Redesigning a nanobody against a putative nickel-responsive regulator

A lone tryptophan sits on a helix of the target, a putative nickel-responsive regulator from the TACK group of archaea. Around it, that helix, a second helix rich in lysine and a short stretch of strand form the site for a nanobody. All structures and binding effects here are computed, not measured, and may be mistaken.

Target sequence: MPGVIRFGVSLPSDVAREFDEVISKVGYKNRSKAILDAVKSFLADLKWTMGGSERVVGSLSFLYDHGVKGLEDYLTDIEHGFRSIITAVLHIHVTDRICHKIIAVEGPAEEIKKLALKIASKKGVEQLKVNVATI

Starting nanobody: QVQLQESGGGLVQPGGSLRLSCAASGRVDRIDDMSWFRQAPGKEREFVATAGINPDYKFYADSVQGRFTVSRDNAKNTVYLQMNSLKPEDTAVYYCAIVSTRGGYVKVKYWGQGTQVTVSS

Folding the sequences together gives this model.
Amino acid sequence: MPGVIRFGVSLPSDVAREFDEVISKVGYKNRSKAILDAVKSFLADLKWTMGGSERVVGSLSFLYDHGVKGLEDYLTDIEHGFRSIITAVLHIHVTDRICHKIIAVEGPAEEIKKLALKIASKKGVEQLKVNVATI
Amino acid sequence: QVQLQESGGGLVQPGGSLRLSCAASGRVDRIDDMSWFRQAPGKEREFVATAGINPDYKFYADSVQGRFTVSRDNAKNTVYLQMNSLKPEDTAVYYCAIVSTRGGYVKVKYWGQGTQVTVSS
Repeated sequence: MPGVIRFGVSLPSDVAREFDEVISKVGYKNRSKAILDAVKSFLADLKWTMGGSERVVGSLSFLYDHGVKGLEDYLTDIEHGFRSIITAVLHIHVTDRICHKIIAVEGPAEEIKKLALKIASKKGVEQLKVNVATI
Repeated sequence: QVQLQESGGGLVQPGGSLRLSCAASGRVDRIDDMSWFRQAPGKEREFVATAGINPDYKFYADSVQGRFTVSRDNAKNTVYLQMNSLKPEDTAVYYCAIVSTRGGYVKVKYWGQGTQVTVSS
């Protein structure tokens, strides 16, 4: 049945204040719209976290310090081992030491999760972001 | 602040079994994974297994698939690793970890101190 469900929530006052300030700056007209968007984002995170065999398409994006010994070879080996789900790789030099890598993926969500865990656990890798959608 | 304490390591004969435990002290986000990694002498730390809050959500490294079982007691914030059919190449320090995927960022939030597992005759 279409419609709305109403319920109350409590937040620490500092969190609520920051939320109101930020959503006003970005142009939200009211809390309900902003909260709906936040809940949808959270639900997407939960689906990703639960994993499974459903097919997803998307990318892994991360920064790494190419000065860390063995890291580039390790990343190359990981990319080779996951070739069946990797559709493209972008390598971008950000600074003399910091590289940005974007790995395009398509495959079972659990395989993308395994790839992400292997990369995220490696010293010298920062800010690994997984962005996927179900297909 | 979360602290992770592994236990259950030791010396075991090839073909034997061990059960590792890792208890988290403090608040653990329910949606975070509880994971096991290991580091053999002279090698890089590698992924072993992960357990999500959903009992069906478990992943294993290929090298341990079929021999190791991860499980999680959400009420106790404790993850277990049942290791069967142990081989000398399973010798390593085993680390417990809390892994966040919040906002799409994958990050190891906390590492445990590690527990030694040695498989030798």

Residues are numbered sequentially along each chain, not by an antibody scheme. Each round makes one or more swaps in the best design so far and is judged against it.

Round 1. With G104→I introduced in CDR3, the predicted affinity falls sharply. The binder's glycine makes a backbone-to-backbone hydrogen bond with V130 on the target's strand, whereas the isoleucine variant cannot be placed reliably on the target. A bulky, branched side chain probably does not fit where the two backbones meet. The glycine stays.

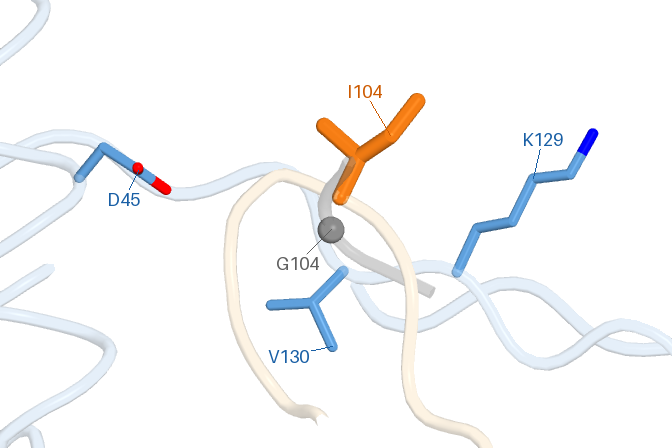
G104→I beside target D45, K129 and V130, with the old side chain in gray, the new one in orange and the target's residues in blue. Only one of the repeated predictions is pictured each time, with dashes for its possible hydrogen bonds; some don't hold up in repeat predictions, and the text doesn't count them.

Round 2. The R102→M variant, also in CDR3, is predicted to bind about as well as the best design so far. Arginine only grazes the target's D45, while methionine lies against the target's F42. The new nonpolar contact suits methionine but brings no evident gain, and the swap is not kept.

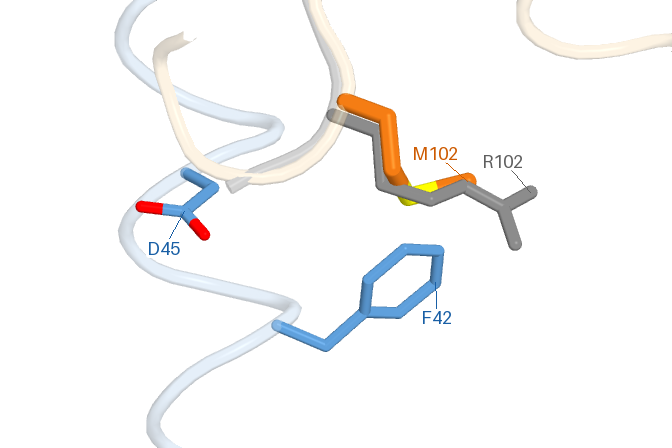
R102→M with target F42 and D45.

Round 3. The model suggests that G103→A and Y105→D, both in CDR3, leave affinity lower than before. The backbone hydrogen bond at binder position 103 moves from the target's K129 to its D45. Aspartate forms a salt bridge with K129 but gives up the tyrosine's packing against target Q127 and K129. An exposed charge pair may be poor payment for a broad ring, though either swap could be responsible. Both are dropped.

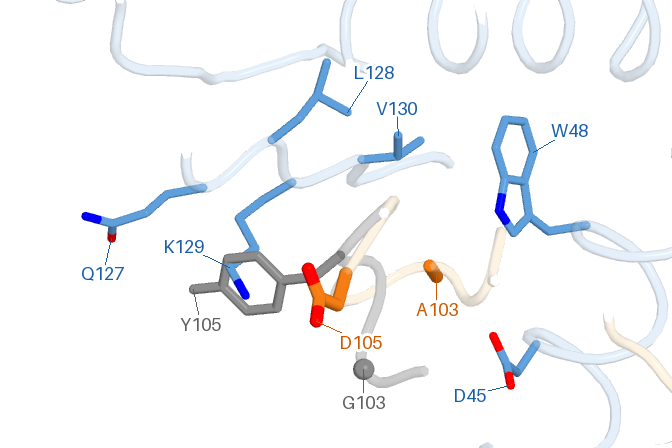
Y105→D and G103→A among target D45, W48, Q127, K129 and V130.

Round 4. As a result of I31→G in CDR1 and F59→W in CDR2, predicted affinity is lost. Glycine has no side chain to replace the isoleucine's contact with target L46. Tryptophan keeps the phenylalanine's contacts with target E110, K113 and K114, but reaches G51 in place of L117. Losing touch with these leucines could explain the decline, although the swaps cannot be judged separately. Neither is kept.

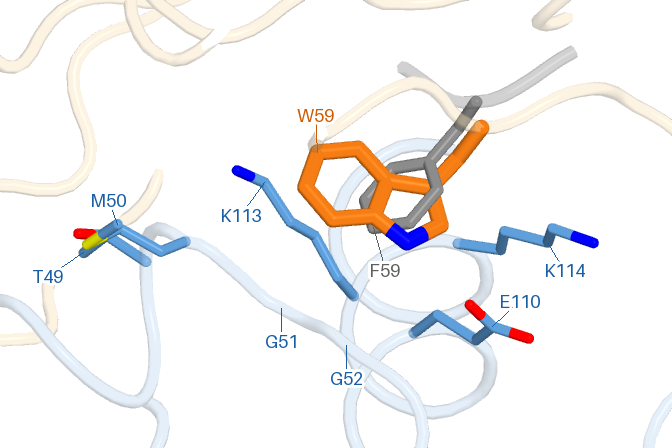
F59→W near target G51, E110, K113 and K114.

Round 5. With I31→P, F59→Y and Y105→E introduced, one in each CDR, the computed affinity falls. The original residues touch both target helices and the strand, but the variant has no trustworthy bound structure, so contacts cannot explain the result. The starting design remains in place.

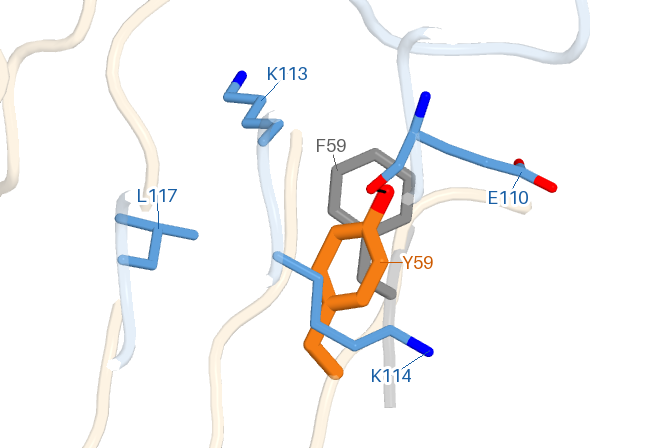
F59→Y with target E110, K113, K114 and L117.

Round 6. The Y105→F variant is predicted to bind about as avidly as the best design so far. Phenylalanine rests against the target's Q127 and K129 just as tyrosine does. This suggests that the ring does the work and the hydroxyl adds little. With nothing gained, tyrosine stays.

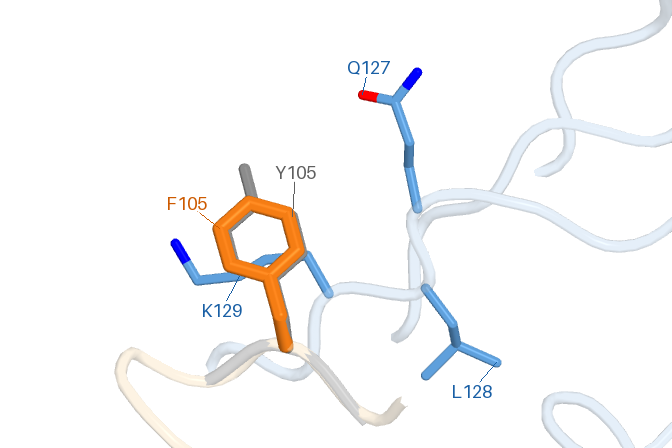
Y105→F beside target Q127, L128 and K129.

Round 7. The model suggests that N54→I in CDR2 leaves affinity higher than before. Both side chains only brush the target's M50, so the direct contact does not account for the gain. Elsewhere, binder I31 and R102 settle against target D45 and the backbone of binder Y60 hydrogen-bonds to target K114, while binder Y57 leaves M50. The benefit may come from a small shift in how the nanobody sits. N54→I is carried forward.

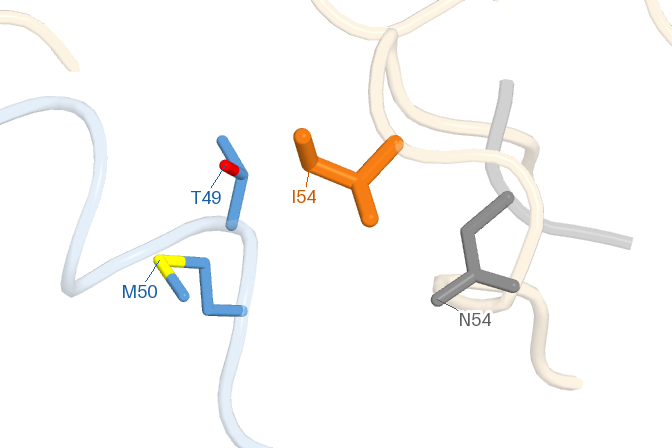
N54→I near target T49 and M50.

Round 8. As a result of G103→F and G104→A, the binder is expected to lose affinity. Alanine preserves the backbone bond with target V130 and adds contact with K129. Position 103, whose backbone in the best design so far bonds to both D45 and K129 of the target, keeps only D45, and binder T101 loses its packing against the target's tryptophan, W48. The glycines may let CDR3 adopt a shape that side chains disturb, and both are retained.

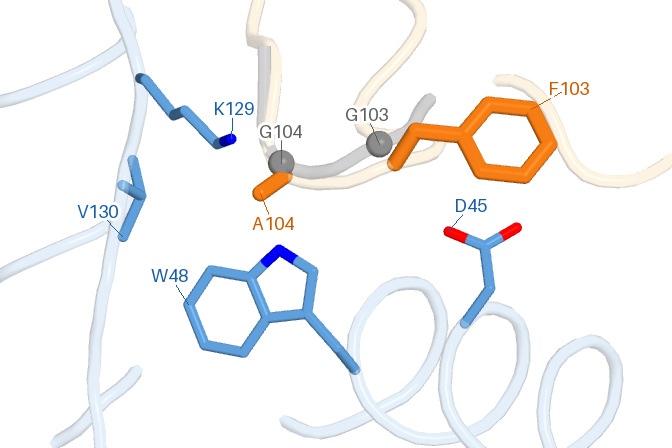
G104→A and G103→F with target D45, W48, K129 and V130.

Round 9. With I31→D and Y105→K introduced, the modelled affinity drops steeply. Aspartate makes no lasting contact where isoleucine lay against target D45 and L46. Lysine still touches target K129 but loses Q127, and the backbone bond from binder G103 to K129 disappears. Each swap puts a charge near a like charge on the target, so repulsion may contribute at either place. Both are discarded.

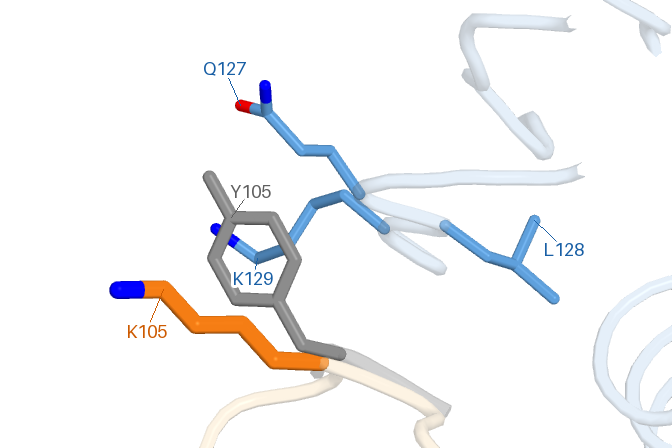
Y105→K beside target Q127, L128 and K129.

Round 10. The variant with F59→V and R102→H is expected to bind about as well as the best design so far. Valine touches only K114 of the target patch that phenylalanine covered, and histidine scarcely reaches target D45. Binder I31 also loses its contacts, but a salt bridge from binder D33 to target K113 may help compensate. A large ring at 59 appears dispensable, though neither swap is adopted.

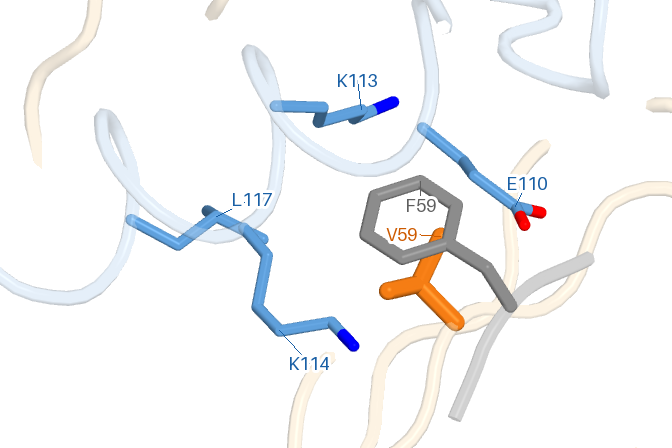
F59→V with target E110, K113, K114 and L117.

Round 11. The model suggests that Y105→R leaves affinity lower than before. The ring's packing against target Q127 and K129 gives way to a positive charge close to that same lysine, and binder R102 slips off target D45. Every charged replacement at 105 has come in a weaker predicted design, whatever its sign, so losing the ring may matter as well as repulsion. Tyrosine stays.

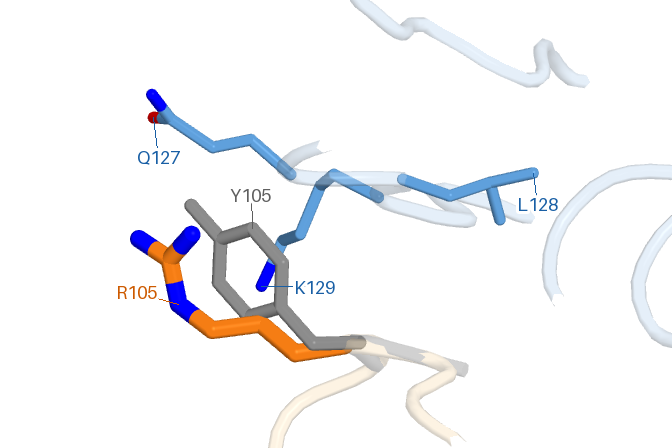
Y105→R near target Q127, L128 and K129.

Round 12. As a result of Y57→Q in CDR2 and V106→I in CDR3, predicted affinity is lost. Glutamine trades the tyrosine's packing against target T49 and K113 for a hydrogen bond to the T49 backbone and contact with M50. Isoleucine keeps the valine's contacts with target A116, A120 and L128, including the backbone bond to L128, and adds V130. These look reasonable locally, but binder I31 and R102 leave target D45, and binder T101 stops packing against W48. The cause is unclear, and both swaps are dropped.

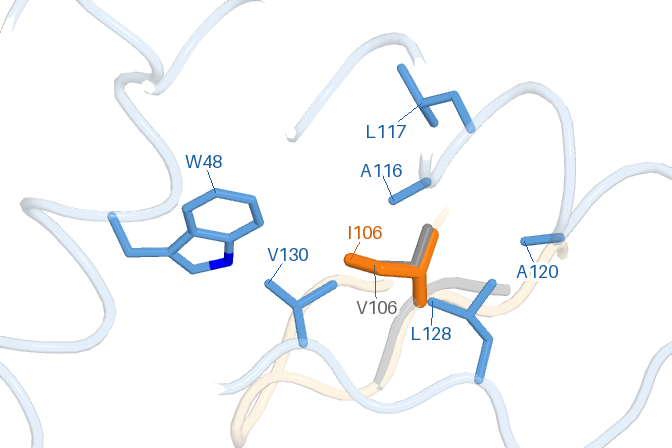
V106→I among target W48, A116, A120, L128 and V130.

Round 13. With G52→A and F59→L in the binder's CDR2 and T101→S in its CDR3, the predicted affinity rises. Position 52 makes no stable contact before or after. Leucine keeps target E110, K113 and K114 but lets go of L117, and serine only skims W48 and T49 where threonine was hydrogen-bonded to W48. Meanwhile binder D33 gains a salt bridge with target K113 and binder P55 meets T49 and M50, although I31 loses its contacts. Smaller side chains at 59 and 101 may let CDR2 settle differently, but no single swap can take the credit. All three go forward.

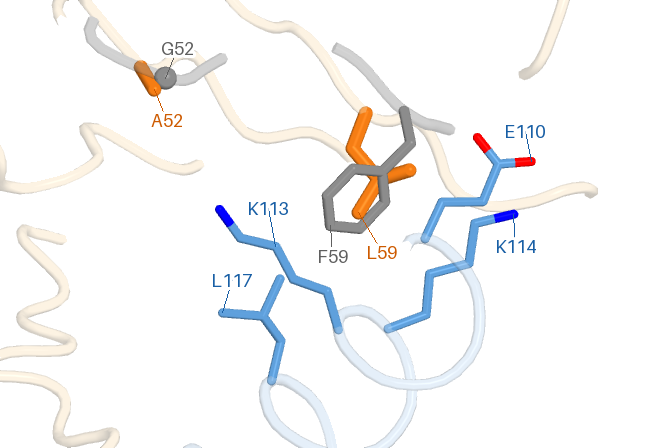
F59→L and G52→A in the binder, with target E110, K113, K114 and L117.

Round 14. The Y57→N variant is predicted to bind more avidly than the best design so far. Tyrosine here leans on the target's M50 and G52. Asparagine keeps the M50 contact and hydrogen-bonds to the backbone of target T49 and M50, while binder I31 regains D45 and L46. A short amide seems well suited to the backbone groups exposed at the end of this helix. Glutamine made a similar bond in round 12, but it is longer and came with a second swap on a different background. Y57→N is kept.

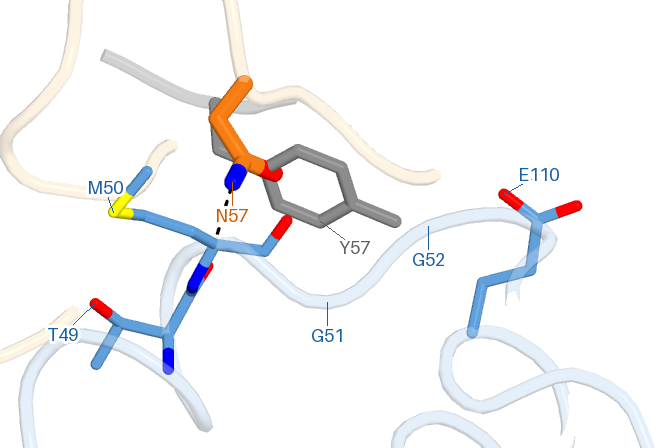
Y57→N beside target T49, M50, G51 and G52.

Round 15. The model suggests that I31→R, together with A52→G, which restores the binder's original glycine, leaves affinity higher than before. Arginine keeps the isoleucine's contacts with target F42, D45 and L46 and adds a salt bridge with D45: its long stem can pack while its tip pairs with the acid. Position 52 stays at the fringe, but binder D32, D33 and I53 gain hydrogen bonds to target T49. The salt bridge and the room freed by glycine could both help, outweighing a lost hydrogen bond from binder S101 to target W48. Both swaps are kept.

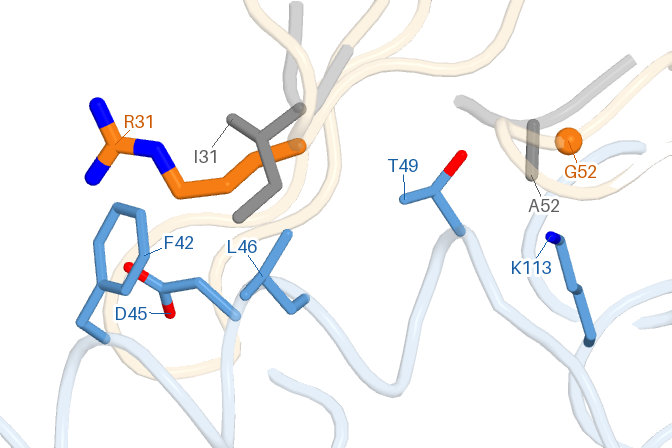
I31→R and A52→G with target F42, D45, L46, T49 and K113.

The design from round 15 is the best overall. It differs from the start by I31→R, N54→I, Y57→N, F59→L and T101→S, and it is predicted to bind far more strongly, with a confidently modelled interface.

Final nanobody: QVQLQESGGGLVQPGGSLRLSCAASGRVDRRDDMSWFRQAPGKEREFVATAGIIPDNKLYADSVQGRFTVSRDNAKNTVYLQMNSLKPEDTAVYYCAIVSSRGGYVKVKYWGQGTQVTVSS

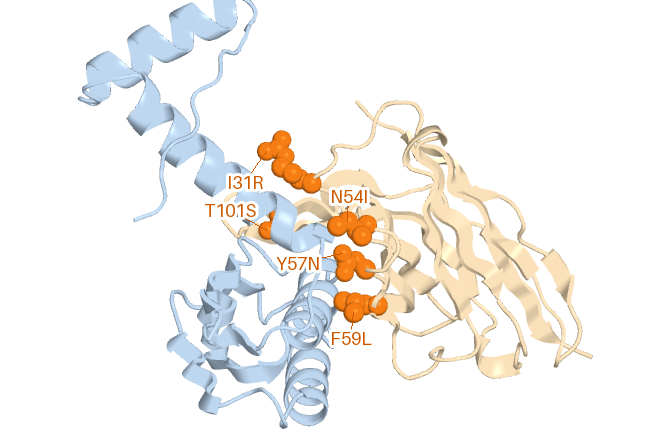
The whole final complex, with the target in pale blue, the binder in pale orange and the side chains that differ from the start as orange spheres.

Along the target's strand, the predictions favor a CDR3 that pairs backbone to backbone. That means glycines at binder 103 and 104, an aromatic ring at 105 against target Q127 and K129, and valine at 106 against target W48, L128 and V130.

On the tryptophan's helix, they favor arginine at binder 31 for the target's F42, D45 and L46, and hydrogen-bonding partners for T49. Near the target's M50, they favor isoleucine at binder 54 and a short amide at 57. On the lysine-rich helix, binder D33 and D62 pair with target K113 and K114, and a leucine suffices at 59. Binder F37, F47, V99 and W111 cover the area around target L117 and S121, though these positions are untested.

The predictions argue against bulk at binder 104 and charge at 105. Less firmly, since these came only in combinations, they disfavor a side chain at 103 and glycine, proline or aspartate at 31.